Biochemist: The target is a RelE/ParE family toxin from a type II toxin-antitoxin system of Rhodobacterales: MKLHLKPRARADLLAIRAWGEDTWGPQRSREFLEGLIEAIERLLEFPHLGRARPAFFPGLRSIRYRGYVIFYIPEADRIEVIAVLHERRNQAALDFASRVEES

The starting binder is a nanobody: QVQLVEYGGGSVQAGGYLRLSCVASGSTSFIESMGWYRQAPGKERELVASISNDGSTKYADSVKGRFTISRDNAKNTVYLQMNSLKPEDTAVYYCAATLIWLPGEKYWGQGTQVTVSS

Predicted complex (target, then binder):
């Protein structure tokens, strides 16, 4: 079982890092990201840990980490990470289909 | 944390070949790129070759056409095929990796000696 980050999910992580560096400084931002990454990696062991989110996209699931929501799709051989969004963001406005279609 | 271990160093005559391998372990799911650096005595560590997640490669001018970097994603392993070796290639070769969320920070292996005698 492998992780694959869709391009915009990768961009989401980099944006969270940059925001945390501006807000908390580099050390605390790194620590926050390490915890977030560990939460994502837990999906390799427990692919169906998250809540089903079919209203957003068929097969989409989510887990939470400290004010963020990690959206993913478990596949037979991998976990596809689709988005990592702050919980206050309007998630219904996000184009999950467009993100899923990215390579 | 990511750990990197190099294999395949050794001694060879000029014109010979070696294949280095680097096995990554730990939190490898977020590796952005892996590559090889080398350091000869009294010189600074220099990039030899790197390979990114998307498969794109980069080579130092001094090794183009002679060295080939490749990756086995299933094994988290990167290889350096070193052909037409020259005495100038003598150095300690280090594997390096970068993580997606830590741009500008590298993780290093312990290094493996490559010695090319004339």
């Amino acid at each position: 079982m492998k992780l694959h980050l869709k391009p915009r999910a990768r961009a989401d992580l980099l944006a969270i890092r940059a925001w945390g560096e501006d807000t908390w400084g580099p050390q605390r931002s790194r620590e926050f990201l390490e915890g977030l990454i560990e939460a994502i990696e837990r999906l390799l062991e427990f692919p169906h840990l998250g809540r089903a989110r079919p209203a957003f996209f068929p097969g989409l699931r989510s887990i939470r980490y400290r004010g963020y929501v990690i959206f993913y799709i478990p596949e037979a051989d991998r976990i596809e990470v689709i988005a990592v969004l702050h919980e206050r963001r309007n998630q219904a406005a996000l184009d999950f289909a467009s993100r899923v279609e990215e390579s | 944390q990511v750990q990197l271990v190099e294999y395949g160093g050794g001694s060879v005559q000029a014109g010979g070949y070696l294949r280095l391998s680097c096995v990554a372990s730990g939190s490898t799911s977020f590796i952005e790129s892996m590559g090889w650096y080398r350091q000869a005595p009294g010189k600074e560590r220099e990039l030899v070759a790197s390979i990114s997640n998307d498969g794109s490669t980069k080579y130092a001018d001094s090794v183009k056409g002679r060295f080939t970097i490749s990756r086995d994603n299933a094994k988290n392993t990167v290889y350096l095929q070193m052909n037409s070796l020259k005495p100038e290639d003598t150095a300690v070769y280090y594997c390096a990796a970068t993580l997606i969320w830590l741009p500008g920070e590298k993780y290093w292996g312990q290094g493996t000696q490559v010695t090319v005698s004339s």

Where does it sit?

Structural biologist: Numbering each chain sequentially, the site includes the target's Leu3 and Leu5 on a strand, and Leu13, Leu14, Leu33, Ile37 and Ile40 on helices. Among these greasy residues lie the charged Arg10, Arg17, Arg30, Glu34 and Glu41. The nanobody approaches with its CDR1 and CDR3 loops. All structures and binding effects here are computed, with no measurements behind them.

Biochemist: Each round mutates the best design so far, the parent sequence. The first puts arginine in place of the binder's Ser29, in CDR1, and phenylalanine in place of Trp101, in CDR3. What do the originals touch?

Structural biologist: Ser29 rests on the target's Leu3. Trp101 covers Leu33, Glu34 and Ile37, and has a backbone hydrogen bond to Arg17. The variant scores below the parent sequence. It has no reliable placement on the target, and either mutation could be responsible.

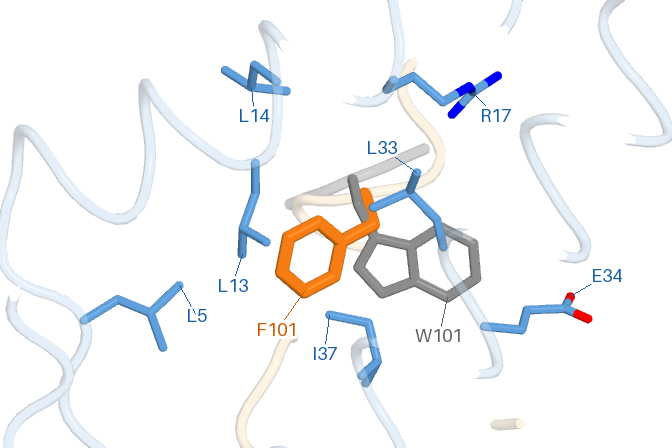
Phenylalanine (new, orange) in place of Trp101 (old, gray), overlaid on the earlier pose near the target's Arg17, Leu33, Glu34 and Ile37 (blue). These views use one predicted model apiece and draw its polar contacts as dashes; the text follows the consensus of the predictions, so the two can differ.

Biochemist: What about lysine in place of Phe30, in CDR1?

Structural biologist: That ring nestles among the target's Leu3, Leu5, Ile37, Ile40 and Glu41. Lysine is predicted to be harmful, and the pose becomes uncertain. Burying a charge among hydrocarbon side chains probably costs more than nearby Glu41 can repay.

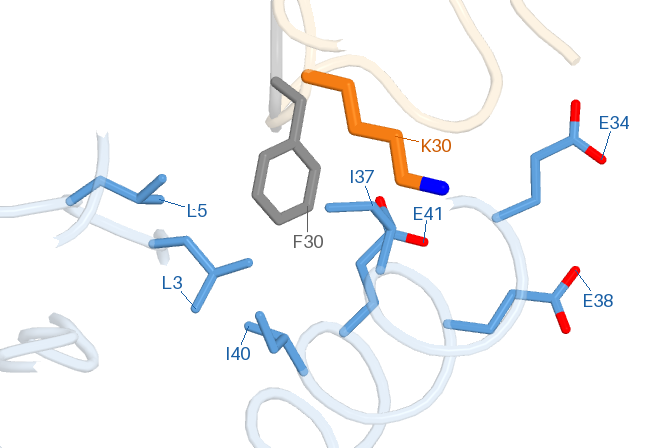
Lysine in place of Phe30, overlaid on the earlier pose beside the target's Leu3, Leu5, Ile37 and Ile40.

Biochemist: And arginine in place of both Ser29 and Phe30?

Structural biologist: Both touch the target's Leu3, with Phe30 reaching across the hydrophobic patch. The calculation disfavors the pair and finds no dependable pose. Charge plausibly suits this patch poorly, though the two effects cannot be separated.

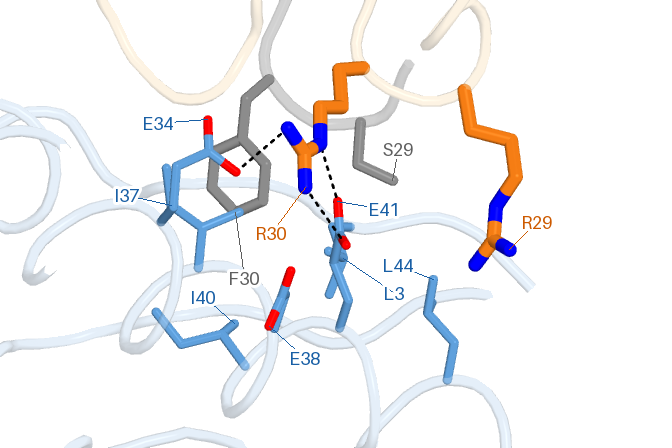
Arginine in place of Ser29 and Phe30, with the target's Leu3, Ile37, Ile40 and Glu41.

Biochemist: Next come isoleucine in place of Phe30 and proline in place of Leu102, in CDR3.

Structural biologist: Phe30 occupies that patch, while Leu102 leans on the target's Arg30. This design is inferior by the score, and its position is again unsettled. Isoleucine may underfill the ring's space, or proline may constrain CDR3.

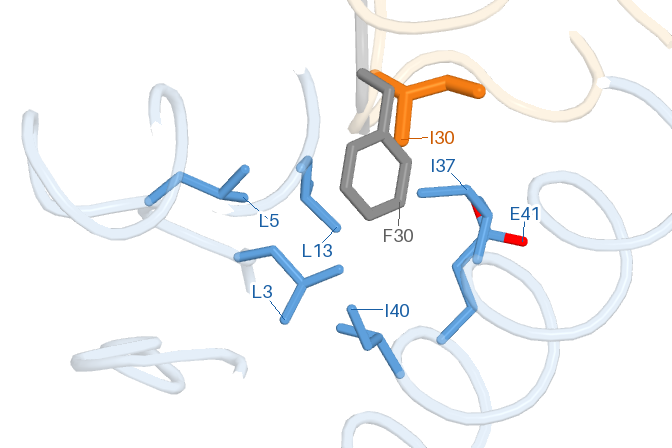
Isoleucine in place of Phe30, overlaid on the earlier pose near the target's Leu3, Leu5 and Ile37.

Biochemist: Suppose isoleucine in place of Phe30 comes with valine in place of Ile100, in CDR3?

Structural biologist: Ile100 lies against the target's Arg10, and Phe30 is in its patch. The modelled interaction gets weaker, with no trustworthy pose. Both replacements are hydrophobic but smaller, suggesting that greasiness alone is insufficient.

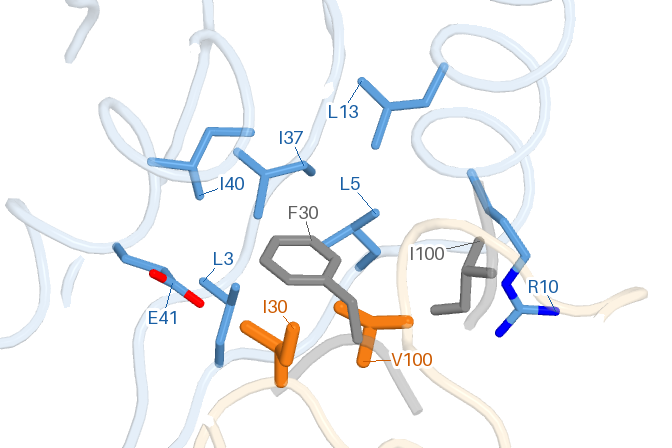
Isoleucine in place of Phe30 and valine in place of Ile100, near the target's Leu5, Arg10 and Ile37.

Biochemist: What does arginine in place of Leu102 do?

Structural biologist: The leucine touches only the target's Arg30. Arginine is favored by the calculation and enters the parent sequence. It still lies along Arg30, despite their like charges, and forms a salt bridge with Glu34. The pose shifts too: the binder's Ser29 hydrogen-bonds to the backbone of Leu3, and the backbones of Ser29 and Ile31 bond to the target's Arg10. The gain could come from the bridge, the repositioning or both.

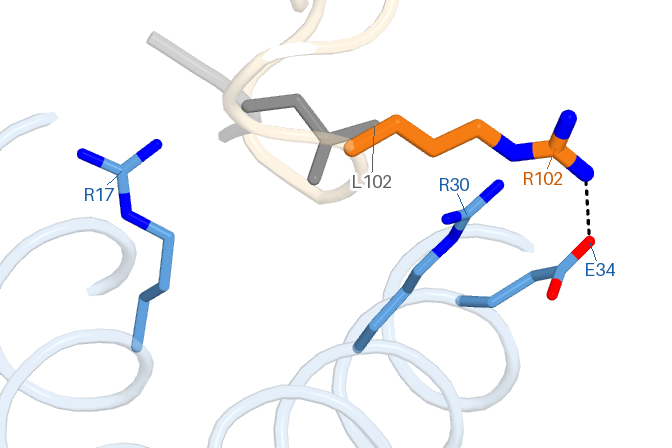
Arginine in place of Leu102, with the target's Arg17, Arg30 and Glu34.

Biochemist: Then threonine in place of Arg102?

Structural biologist: Arg102 has that Glu34 bridge and the contact with Arg30. Threonine scores about level, so it is predicted to be harmless, and arginine stays. Threonine keeps only the Arg30 contact. The bridge therefore looks dispensable, perhaps because losing it also relieves repulsion from Arg30.

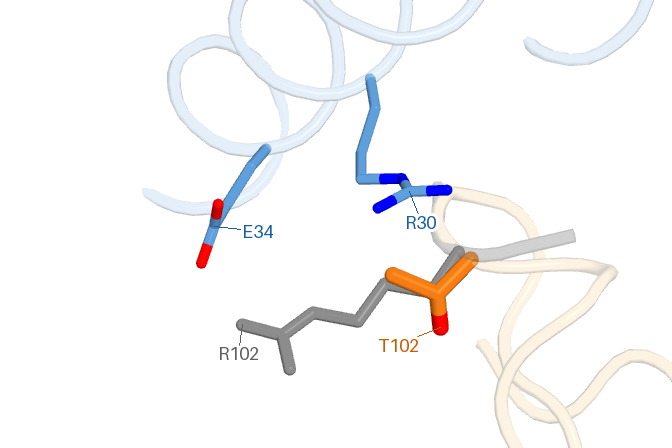
Threonine in place of Arg102, beside the target's Arg30 and Glu34.

Biochemist: How about glutamate in place of Ser27, in CDR1?

Structural biologist: The serine hydrogen-bonds to the target's Glu41. With glutamate, the design scores below the parent sequence. Two negative charges now sit close together, and their repulsion is the likely cause. The binder's Ser29 also loses its packing against Leu3, and its Glu105 loses a salt bridge to Arg30.

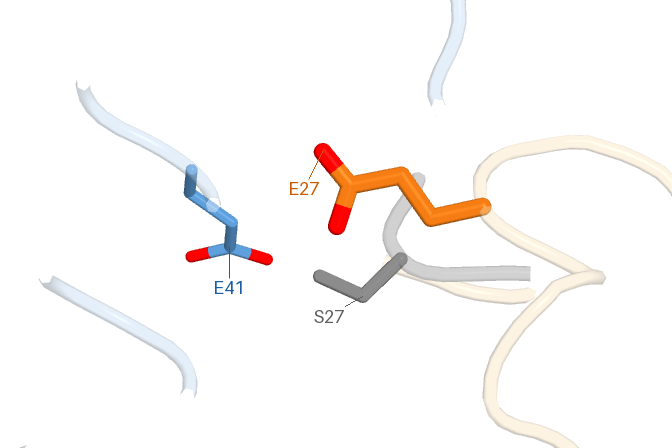
Glutamate in place of Ser27, beside the target's Glu41.

Biochemist: Now asparagine in place of Lys58, in CDR2, with serine in place of Trp101.

Structural biologist: Lys58 has no persistent contact with the target; Trp101 spreads over Leu33, Glu34 and Ile37. The modelled interaction gets much stronger, and both mutations are carried forward. Asn58 makes no lasting contact either, and Ser101 touches only Leu33, so the contacts don't explain the gain. A smaller residue might let CDR3 settle better, but neither mutation is tested alone.

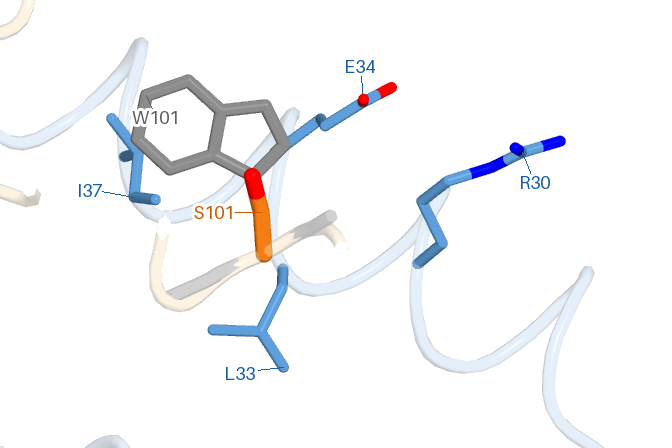
Serine in place of Trp101, near the target's Leu33, Glu34 and Ile37.

Biochemist: What happens with proline in place of Ser101 and tryptophan in place of Arg102?

Structural biologist: Ser101 touches the target's Leu33, while Arg102 meets Arg30 and Glu34. The pair is strongly disfavored by the calculation. Pro101 contacts Arg17, Leu33 and Ile37, and Trp102 covers those and Arg30. But the nanobody shifts, and despite new contacts elsewhere, Ser29 and Ile31 lose their hydrogen bonds to the target. Extra CDR3 packing may come at CDR1's expense.

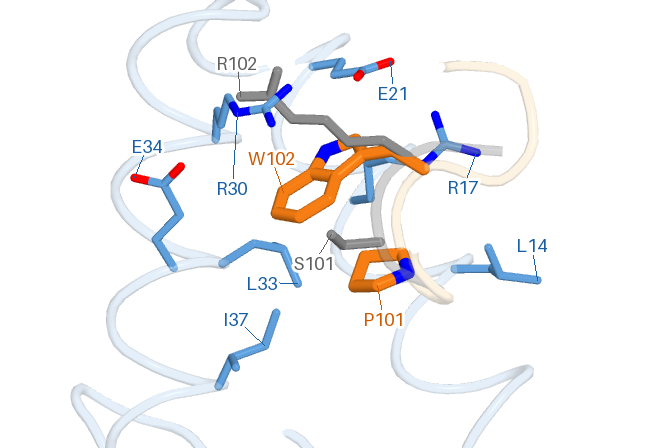
Proline in place of Ser101 and tryptophan in place of Arg102, with the old binder overlaid on the new pose near the target's Arg17, Arg30, Leu33 and Ile37.

Biochemist: And tryptophan in place of Ser101, with asparagine in place of Arg102?

Structural biologist: Again the outgoing residues touch the target's Leu33, Arg30 and Glu34. This scores far below the parent sequence. Trp101 regains its broad packing and hydrogen-bonds to Glu34, while Asn102 touches only Arg30. Elsewhere, the binder's Phe30 leaves Ile40 and its Asn53 loses a hydrogen bond to Arg10. Since threonine is tolerated at 102, I suspect the bulk at 101, without proof.

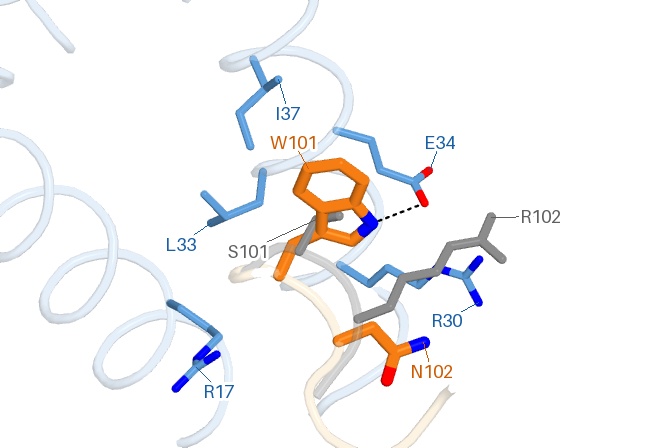
Tryptophan in place of Ser101 and asparagine in place of Arg102, near the target's Arg30, Leu33, Glu34 and Ile37.

Biochemist: Take phenylalanine in place of Ile100 and leucine in place of Ser101.

Structural biologist: Ile100 now fits against the target's Arg10, Leu13 and Leu14, its backbone bonded to Arg17; Ser101 touches Leu33. The combination is predicted to be very harmful. Leu101 adds Ile37, but Phe100 loses Arg10, as does the binder's Asn53, and Phe30 loses Leu13. The larger side chains may crowd their neighbours out of position.

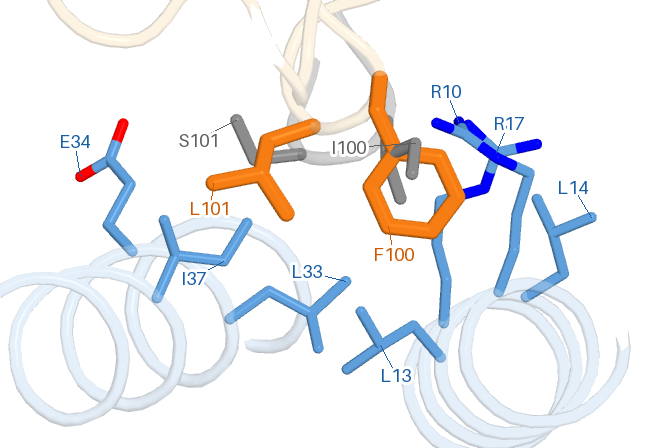
Phenylalanine in place of Ile100 and leucine in place of Ser101, near the target's Arg10, Leu13, Leu14 and Leu33.

Biochemist: What of alanine in place of Ser29, with aspartate in place of Gly104, in CDR3?

Structural biologist: Ser29 touches the target's Leu3 and hydrogen-bonds to its backbone, while its own backbone bonds to Arg10. Gly104 has no regular partner. The variant is superior by the score and becomes the parent sequence. Ala29 keeps the packing and the Arg10 bond but gives up the bond to Leu3. Asp104 finds no stable contact, and the binder's Glu105 loses its bridge to Arg30. The contacts offer no clear explanation, and the credit cannot be divided.

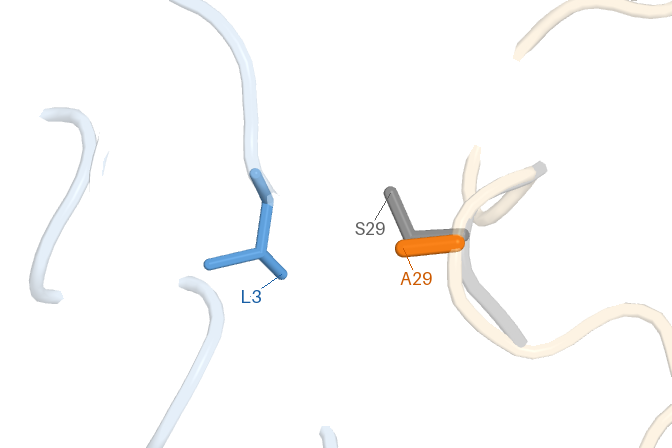
Alanine in place of Ser29, beside the target's Leu3.

Biochemist: Next, serine in place of Ala29 and tryptophan in place of Ser101.

Structural biologist: Ala29 meets the target's Leu3 and Arg10, and Ser101 meets Leu33. The modelled interaction gets much weaker. Ser29 recovers its bond to Leu3, and Trp101 covers Leu33, Glu34 and Ile37. However, the binder's Phe30 loses Ile40, Ile100 trades Arg10 for Ile37, and Arg102 loses its bridge. Both returns to tryptophan separate Phe30 from Ile40, which hints that bulk at 101 disturbs the fit.

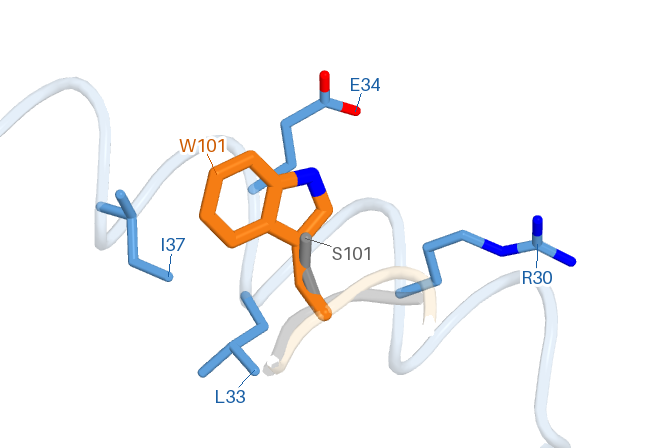
Tryptophan in place of Ser101, near the target's Leu33, Glu34 and Ile37.

Biochemist: How do leucine in place of Phe30 and lysine in place of Arg102 fare?

Structural biologist: Phe30 spans the target's Leu3, Leu5, Leu13, Ile37, Ile40 and Glu41, and Arg102 bridges to Glu34 beside Arg30. By the score, the result is far inferior. Leu30 retains only Ile37. Lys102 touches Arg30 and Glu34 without a bridge, although the binder's Asp104 gains one to Arg30. The emptied hydrophobic patch is the likelier cause, though it isn't isolated.

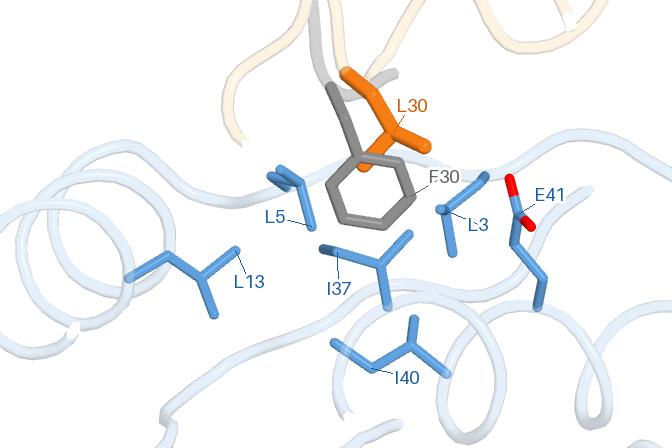
Leucine in place of Phe30, with the target's Leu3, Leu5, Leu13, Ile37 and Ile40.

Biochemist: And aspartate in place of Ile100?

Structural biologist: The isoleucine lies against the target's Arg10, Leu13 and Leu14, with its backbone bonded to Arg17. The calculation heavily disfavors aspartate. It forms a salt bridge with Arg10 and keeps Leu14 and the backbone bond, but loses Leu13, while the binder's Glu32 loses a bridge to Arg17. An ion pair apparently cannot replace well-fitted hydrophobic packing here.

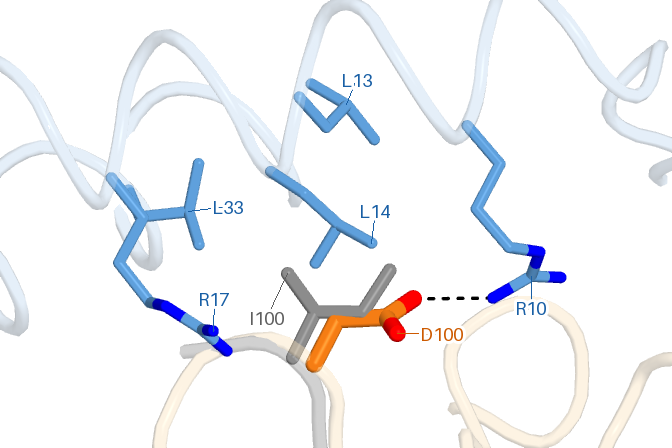
Aspartate in place of Ile100, near the target's Arg10, Leu13, Leu14 and Arg17.

Biochemist: What about isoleucine in place of Ala29 and leucine in place of Ile100?

Structural biologist: Ala29 contacts the target's Leu3 and Arg10, and Ile100 has the partners just described. The design scores well below the parent sequence, by a large margin. Ile29 keeps alanine's contacts, while Leu100 exchanges Arg10 for Leu33. Branching may matter at 100, or 29 may lack room; such modest contact changes don't settle it.

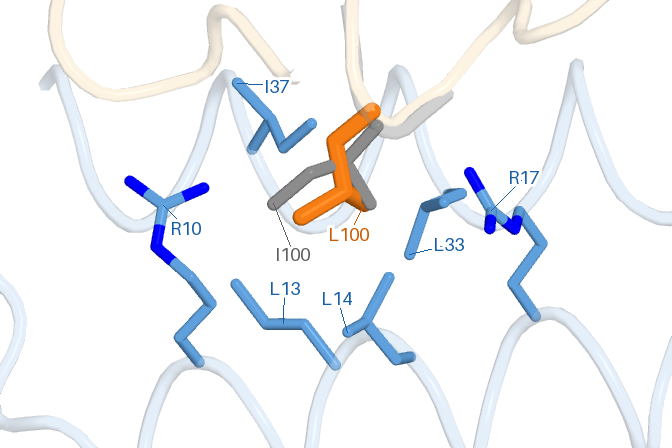
Leucine in place of Ile100, near the target's Arg10, Leu13, Leu14 and Leu33.

Biochemist: Which design comes out best overall?

Structural biologist: The one carrying Ala29, Asn58, Ser101, Arg102 and Asp104. It scores far above the start and has a confidently predicted interface: QVQLVEYGGGSVQAGGYLRLSCVASGSTAFIESMGWYRQAPGKERELVASISNDGSTNYADSVKGRFTISRDNAKNTVYLQMNSLKPEDTAVYYCAATLISRPDEKYWGQGTQVTVSS

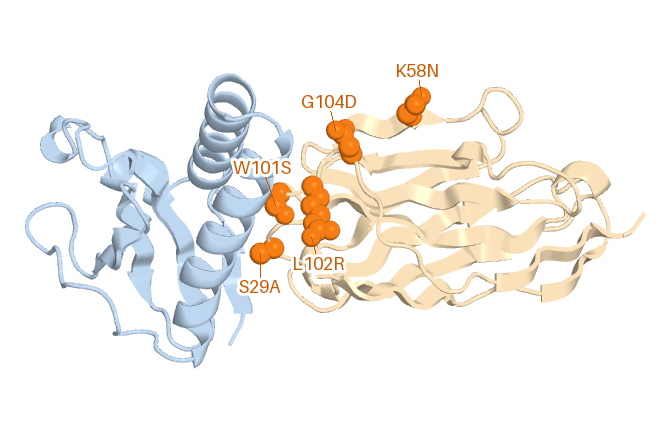
The whole final complex, with the target pale blue, the binder pale orange and side chains that differ from the start as orange spheres.

Biochemist: So what does this target want from a binder?

Structural biologist: The predictions favor two well-fitted hydrophobic anchors: phenylalanine at binder position 30, in the patch around the target's Leu3, Leu5, Ile37 and Ile40, and isoleucine at 100, against Arg10, Leu13 and Leu14. Every variant replacing either scores lower, though most carry a second mutation.

Around them, the favored design has a hydrogen-bonding serine at 27 facing Glu41, and small residues at 29 and 101, a preference inferred from paired mutations. Position 102 accepts arginine or threonine beside Arg30. The binder's Asn53 and CDR1 backbone hold the target's Arg10, while its Glu32 and the backbone of Ile100 hold Arg17.

The calculations argue against charge at either anchor, an acid facing Glu41 and, more tentatively, bulk at 101. Added contacts appear to be of little use when they disturb those already in place.